# Varying a minibinder against an MGMT family protein

The surface this binder covered belonged to an MGMT family protein from Pseudomonadota. It consisted of a short proline-glycine-arginine loop, parts of the helices on either side, and nearby loops that supplied further arginines. The binder was a helical miniprotein of 63 residues.

Target sequence: MVATATLTTVAGRETAILRAIRALPRGKLASYGEIARRAGLPGRARLVGSTLRKVADQRVPWHRVTAAQGRIAFAAGSAPFHEQVRRLQREGWDVKNGRVVVSRGSVDEMDRLLWVPKG

Starting binder: LSEYDRDIIAEFINDMKDLVNDPGTTAAQMEESLSEYVETEPHLAGIFYKIFYKFLRIFKALQ

A model of the two together, with the target as the first chain:
Amino acid sequence: MVATATLTTVAGRETAILRAIRALPRGKLASYGEIARRAGLPGRARLVGSTLRKVADQRVPWHRVTAAQGRIAFAAGSAPFHEQVRRLQREGWDVKNGRVVVSRGSVDEMDRLLWVPKG
Amino acid sequence: LSEYDRDIIAEFINDMKDLVNDPGTTAAQMEESLSEYVETEPHLAGIFYKIFYKFLRIFKALQ
Repeated sequence: MVATATLTTVAGRETAILRAIRALPRGKLASYGEIARRAGLPGRARLVGSTLRKVADQRVPWHRVTAAQGRIAFAAGSAPFHEQVRRLQREGWDVKNGRVVVSRGSVDEMDRLLWVPKG
Repeated sequence: LSEYDRDIIAEFINDMKDLVNDPGTTAAQMEESLSEYVETEPHLAGIFYKIFYKFLRIFKALQ
């Protein structure tokens, strides 16, 4: 039986948030707001960010948590910005202009279109 | 406004949307979220209040 965190205390909210982040698998990203919702704390996106900074538990996949639309929340050029980008890239994500993007190779379909069968 | 400020404002808007869309939300929970933003980013407080009151109208209409 998994103990349910008490959402009326600071420690209980922090436990719920860290549990939600630990559940975030490789290949998935979540916003601070989505983590808050999954932790049972809708509307507490700022608490998610402060919890990650406060508890400093480096074994949680904090790099998979972003601002809305995949934006890296750290200042560009900062050490944590670069570390998050590095971890995301190792997992197959790409980051452009401070935002995580899914870069899929486009096959050039134009050559295939030139091979039209005889009608 | 800086890119950081705009990011925080967007975050607040999304939090208000989450609260209004959750049927279990109370007005106290909306006020708690607002207070957290005002305390941590006081230079944006006027913007947070304007946004808050718009969502509060929506929230009250759904009751």

Every structure and outcome here was computed, so the verdicts reflect predictions about the interface and not measured affinities.

In the starting model, the binder's first helix and the loop after it ran from target Arg71, past Arg46 and Ala45, to Gly43 and Pro42. Its second helix lay against target Gly43, Arg44 and Arg46. Each trial made substitutions in the running best, initially the starting binder, and was compared with it. Below, residues belong to the binder unless assigned to the target.

## Trial 1: D15H

Histidine replaced Asp15, a first-helix residue that rested against target Gly43 and Ala45 and hydrogen-bonded to the latter's backbone. The variant was predicted to bind far more weakly and was dropped. It could not be placed reliably on the target. One possibility is that an imidazole ring fitted poorly so close to the target's main chain.

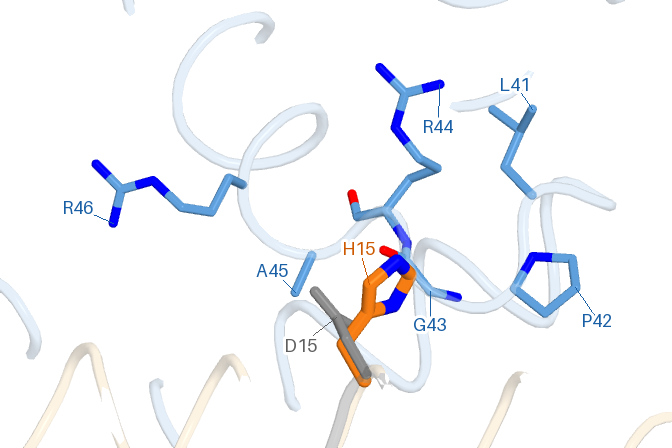
D15H laid onto the earlier design's pose, with the old side chain gray, the new one orange and target residues Leu41 to Arg46 blue. The close-ups each come from a single predicted structure, whose polar contacts are dashed; the text counts only contacts that most of the models share.

## Trial 2: D15I

The same Asp15, with its hydrogen bond to target Ala45, became isoleucine. Predicted affinity was essentially unchanged, and the starting binder remained the running best.

Ile15 still touched target Gly43 and Ala45, although its side chain could not hydrogen-bond. Glu11 lost its contact with target Ala45 and its bond to the backbone of target Arg46, while Ser33 and Glu36 gained packing against target Gly43 and Arg44, respectively. Since isoleucine was tolerated and histidine was not, shape may have mattered more here than charge.

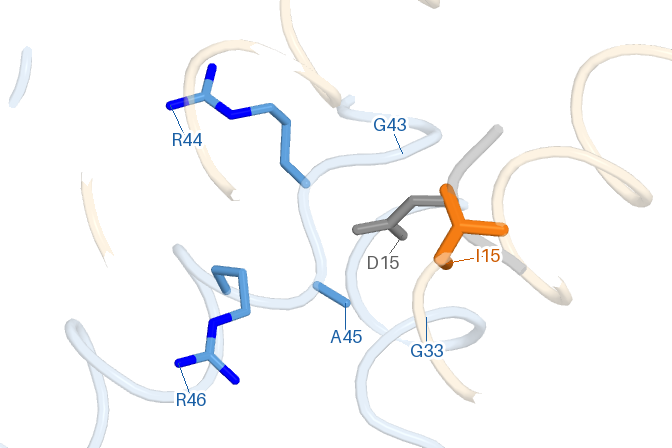
D15I with target Gly33, Gly43, Arg44, Ala45 and Arg46.

## Trial 3: E41H

Glu41, in the loop after the second helix, formed a salt bridge with target Arg46 and was changed to histidine. The substitution was expected to reduce affinity sharply and was not kept. His41 only grazed the arginine, and Glu11 lost its hydrogen bond to that residue's backbone. Histidine is mostly uncharged at neutral pH, so it probably could not replace the carboxylate's attraction.

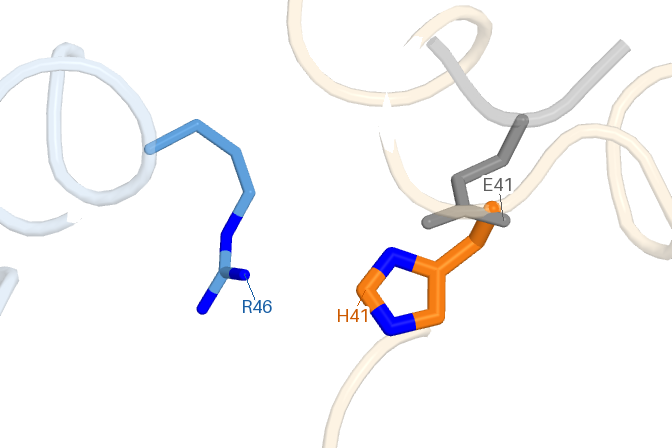
E41H beside target Arg46.

## Trial 4: D22T

Threonine took the place of Asp22, which lay against target Pro42 from the loop between the first two helices. This variant scored above the starting binder and became the running best.

Thr22 touched the same proline, and Glu11 again lost its bond to the backbone of target Arg46, so the contacts offered no clear explanation. Perhaps a neutral side chain with a methyl group was easier to hold against a nonpolar ring than a strongly hydrated carboxylate.

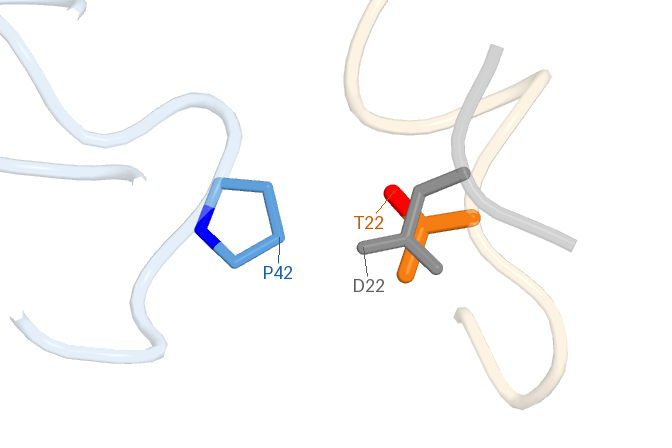
D22T beside target Pro42.

## Trial 5: E11D+D15N+L19S+T22M

These substitutions ran along the first helix into the loop. Glu11 had touched target Ala45 and paired with target Arg46, Asp15 had met target Gly43 and Ala45, Leu19 had covered target Pro42 and Gly43, and Thr22 had shared that proline.

The set was predicted to destabilize the complex severely and was discarded. No dependable binding arrangement emerged. Shortening the acid at position 11 and removing the leucine's nonpolar surface were plausible costs, but neither was tested alone.

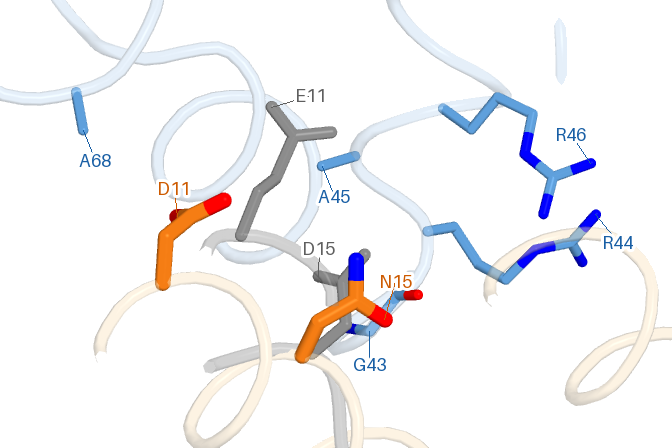
D15N and E11D with target Gly43, Arg44, Ala45, Arg46 and Ala68.

## Trial 6: I8V+D15N+T22K+Y37A

Before these changes, Ile8 in the first helix had brushed target Arg46, and Tyr37 in the second had leaned against it. Asp15 had bonded to the backbone of target Ala45, and Thr22 had touched target Pro42.

The variant scored far below the running best, which stayed in place. Its position was too uncertain to assign contacts. Removing the tyrosine ring or adding a lysine near a basic surface could have hurt. D15N appeared only in combinations, so its own effect remained unknown.

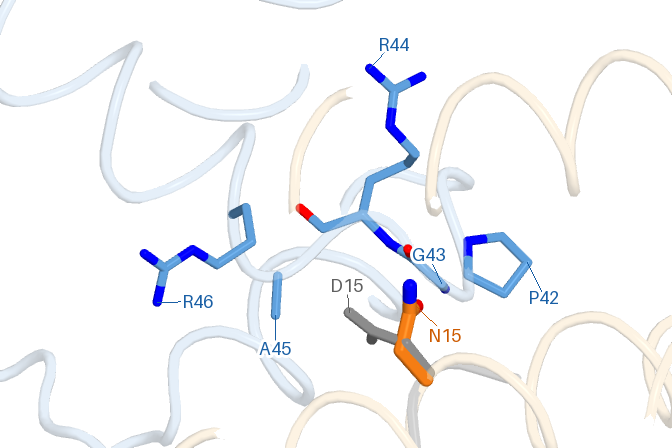
D15N laid onto the earlier design's pose, with target Pro42 to Arg46.

## Trial 7: E3Q+E11Q+E32Y+E41Y

Four glutamates became neutral residues. In the running best, Glu3 had formed a salt bridge with target Arg71, Glu32 with target Arg44, and both Glu11 and Glu41 with target Arg46.

Much weaker binding was predicted, and the glutamates were retained. The binder adopted a different placement, in which none of the new residues kept a steady hold on the target. Removing so much complementary charge at once was the likely cause.

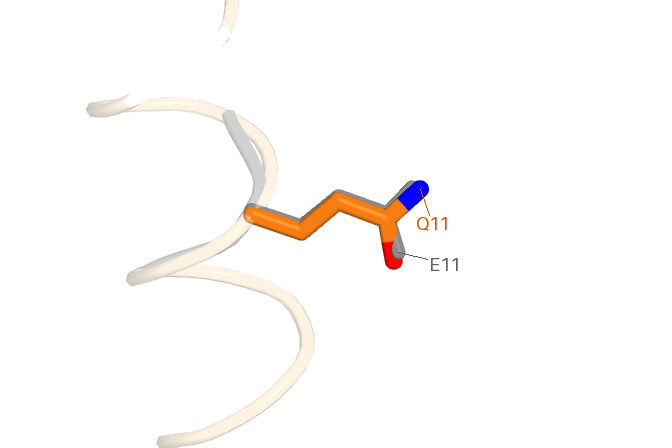
E11Q, with the earlier binder laid onto the variant's pose.

## Trial 8: D7N+E11P+D18T+E36K

In the first helix, Asp7, Glu11 and Asp18 had paired with target Arg71, Arg46 and Arg37, respectively. In the second, Glu36 had paired with target Arg44. Replacing all four was expected to reduce affinity greatly, and nothing was carried forward.

The binder again sat differently, with no lasting target contact at the substituted positions. Beyond the lost salt bridges, proline may have distorted the helix, and lysine may have been repelled by the arginines.

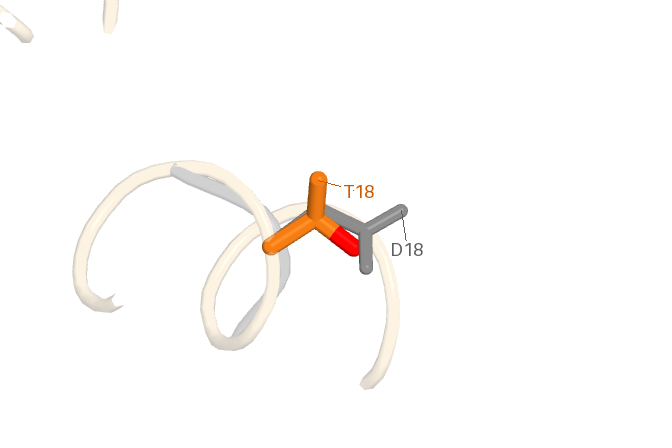
D18T, with the earlier binder superimposed on the variant's pose.

## Trial 9: Y4F+L19F+S33A+Y37Q

Tyr4, early in the first helix, had no consistent partner, while Leu19 had covered target Pro42 and Gly43. On the second helix, Ser33 had hydrogen-bonded to the backbone of target Gly43, and Tyr37 had rested on target Arg46. Together, the substitutions were predicted to destabilize the complex strongly and were set aside.

Phe19 kept the leucine's partners. Only glancing contacts joined Phe4 to target Ala73, Ala33 to target Gly43 and Arg44, and Gln37 to target Arg46. Thr40 also lost its hydrogen bond to target Arg46. This suggested a loosened second helix, without singling out one substitution.

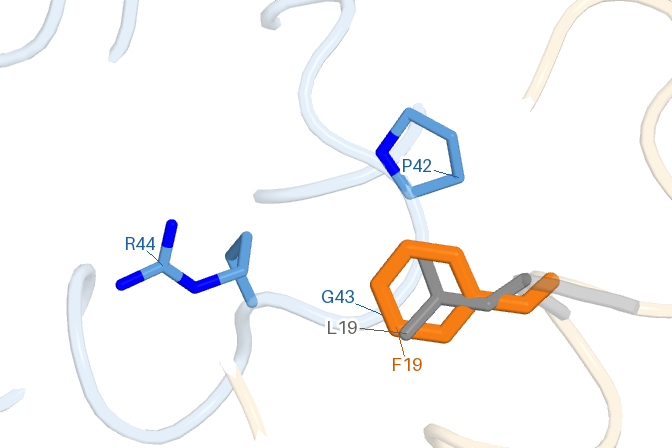
L19F with target Pro42, Gly43 and Arg44.

## Trial 10: T40D

Thr40, which hydrogen-bonded to target Arg46 from the end of the second helix, became aspartate. The variant was predicted to bind more tightly, so T40D joined D22T in the running best.

Asp40 lay against the arginine and formed a salt bridge with it. A guanidinium group can engage several partners, and adding a carboxylate alongside Glu11 and Glu41 probably suited it better than a neutral hydroxyl did.

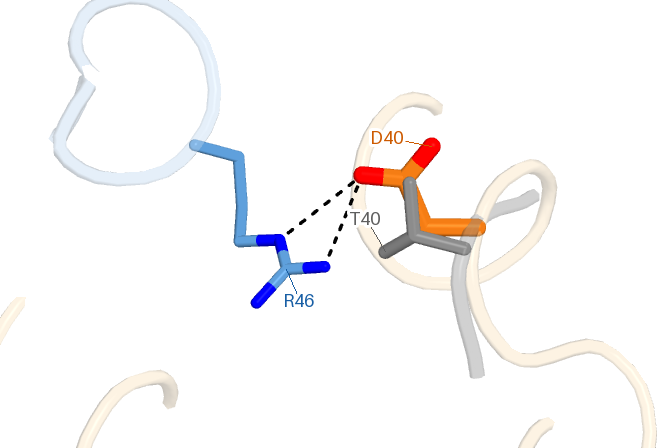
T40D beside target Arg46.

## Trial 11: L19F+T22W+E32N+D40L

Leu19 and Thr22 had shared target Pro42, while Glu32 and Asp40 had paired with target Arg44 and Arg46, respectively. With aromatics at the first two positions and neutral residues at the others, the design scored far below the running best and was dropped.

Trp22 reached target Arg37 and Pro42, Phe19 touched only target Gly43, and Asn32 had no steady partner. Leu40 met target Arg46 without a salt bridge. Asp15 and Ser33 lost their bonds to the target backbone, and Glu36 lost its bridge to target Arg44. The added bulk apparently did not make up for these polar interactions.

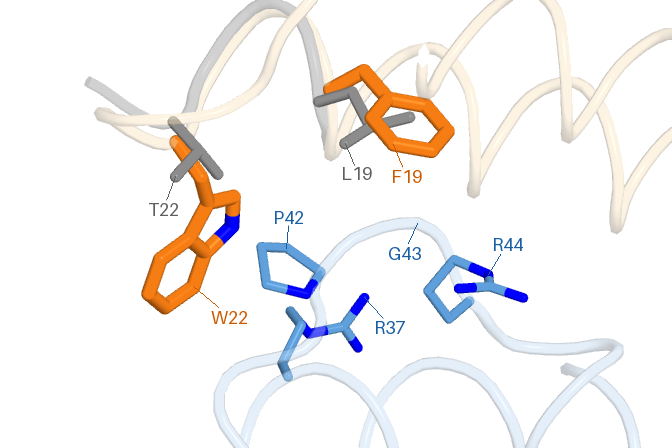
L19F and T22W with target Arg37, Pro42, Gly43 and Arg44.

## Trial 12: Y37F

This substitution removed just the hydroxyl from Tyr37, whose side chain lay against target Arg46. It was expected to reduce affinity by a large margin, so tyrosine stayed.

Phe37 still rested on the arginine, and the contacts did not explain the drop. The hydroxyl may have suited the polar surroundings of the arginine and its acidic partners.

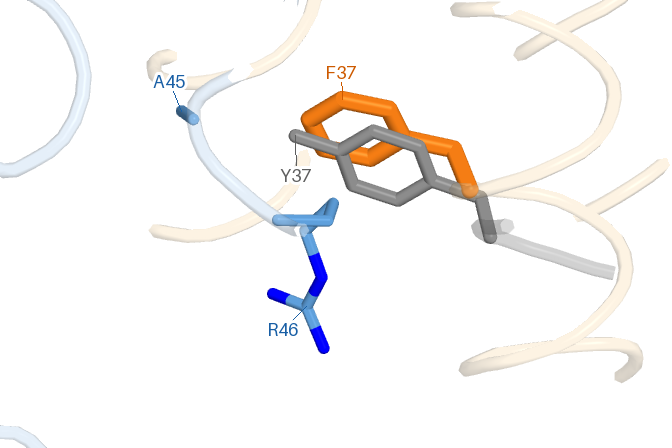
Y37F with target Ala45 and Arg46.

## Trial 13: Y4R+A10I+A27V+F55Y

None of the replaced residues had touched the target consistently: Tyr4 and Ala10 in the first helix, Ala27 in the second, and Phe55 in the third. The combination was predicted to stabilize the complex, and all four substitutions entered the running best.

Ile10 now reached target Ala68 and Gln69. Arg4 sat near target Arg71, a potentially repulsive pairing, while Val27 and Tyr55 made no steady target contact. The isoleucine's extra packing was a plausible contributor, but no variant separated it from the others.

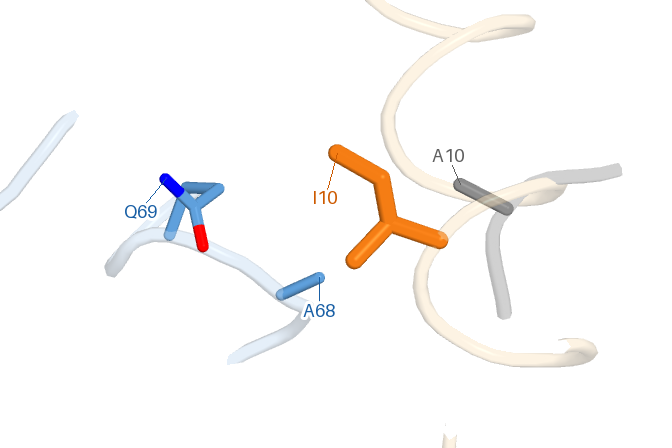
A10I with target Ala68 and Gln69.

## Trial 14: D18Y

Tyrosine replaced Asp18, the first-helix salt-bridge partner of target Arg37. The variant scored about level with the running best and was not adopted.

Tyr18 lay against target Arg37 and Pro42, while Arg4 and Ser33 gained packing against target Arg71 and Gly43, respectively. In exchange, Asp15 lost its bond to target Ala45, and Thr22 left the proline. New packing seemed roughly to balance the lost interactions.

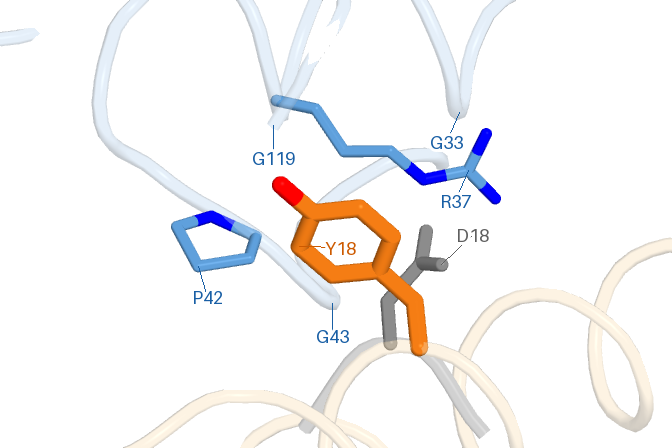
D18Y with target residues including Arg37, Pro42 and Gly43.

## Trial 15: E3D+D18E+T22G+D40N

Glu3 had by now paired with target Arg99, Asp18 with target Arg37 and Asp40 with target Arg46, while Thr22 touched target Pro42. The variant was predicted to bind much more weakly, leaving the running best unchanged.

No trustworthy placement was obtained, so the cause remained open. Changing an acid's length can misalign a salt bridge, glycine can loosen a loop, and asparagine lacks aspartate's charge.

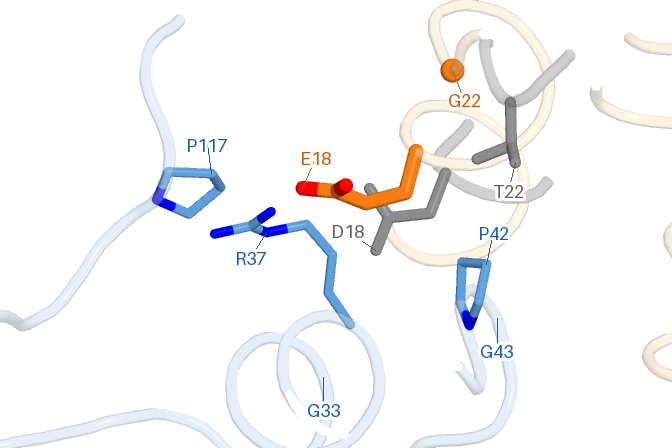
D18E and T22G with target residues including Arg37, Pro42 and Gly43.

## Trial 16: E11M

Glu11, which touched target Ala45 and formed a salt bridge with target Arg46, became methionine. This was predicted to destabilize the complex greatly, and glutamate was kept.

Met11 preserved the alanine contact but not the bridge. Asp15 gained packing against target Ala45, Arg4 no longer sat near target Arg71, and Glu3 and Asp7 lost their bridges to target Arg99. The carboxylate may therefore have helped to position the beginning of the helix as well.

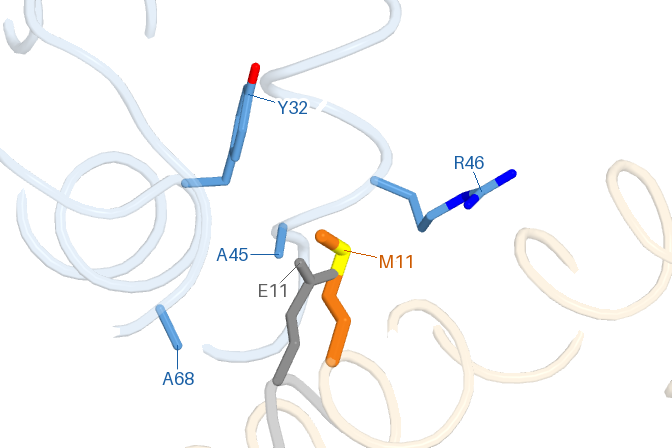
E11M with target Tyr32, Ala45, Arg46 and Ala68.

## The overall best: Y4R+A10I+D22T+A27V+T40D+F55Y

The best design came from trial 13. It scored far above the starting binder, and its interface was predicted with confidence.

Final binder: LSERDRDIIIEFINDMKDLVNTPGTTVAQMEESLSEYVEDEPHLAGIFYKIFYKYLRIFKALQ

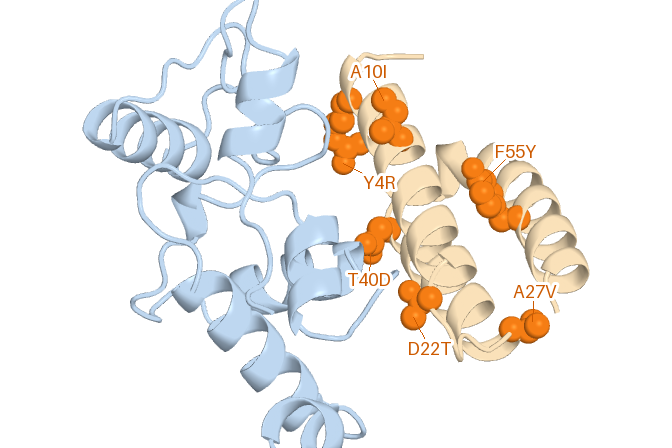
The whole final complex, with the target pale blue, the binder pale orange and side chains that differ from the start as orange spheres.

## What this target wants from a binder

The predictions favored an acidic face centered on target Arg46, with Glu11, Asp40 and Glu41 supplying salt bridges and Tyr37 lying alongside. Single substitutions supported each of these choices. Further acids met the other arginines: Glu32 and Glu36 at target Arg44, Asp7 at target Arg71, and Glu3 and Asp7 at target Arg99. These were changed only in groups, so their individual importance was less certain.

Near target Pro42, Gly43 and Ala45, charge seemed less important. The models preferred threonine to aspartate at position 22, and accepted aspartate or isoleucine at 15 and aspartate or tyrosine at 18. The best design also used Leu19 for packing, Ser33 for a backbone hydrogen bond and Ile10 to reach target Ala68 and Gln69, although none was tested alone.

The predictions argued against histidine at 15, methionine at 11, histidine at 41 and removing several acids at once. They also disfavored phenylalanine at 37, where keeping the aromatic contact without the hydroxyl was not enough.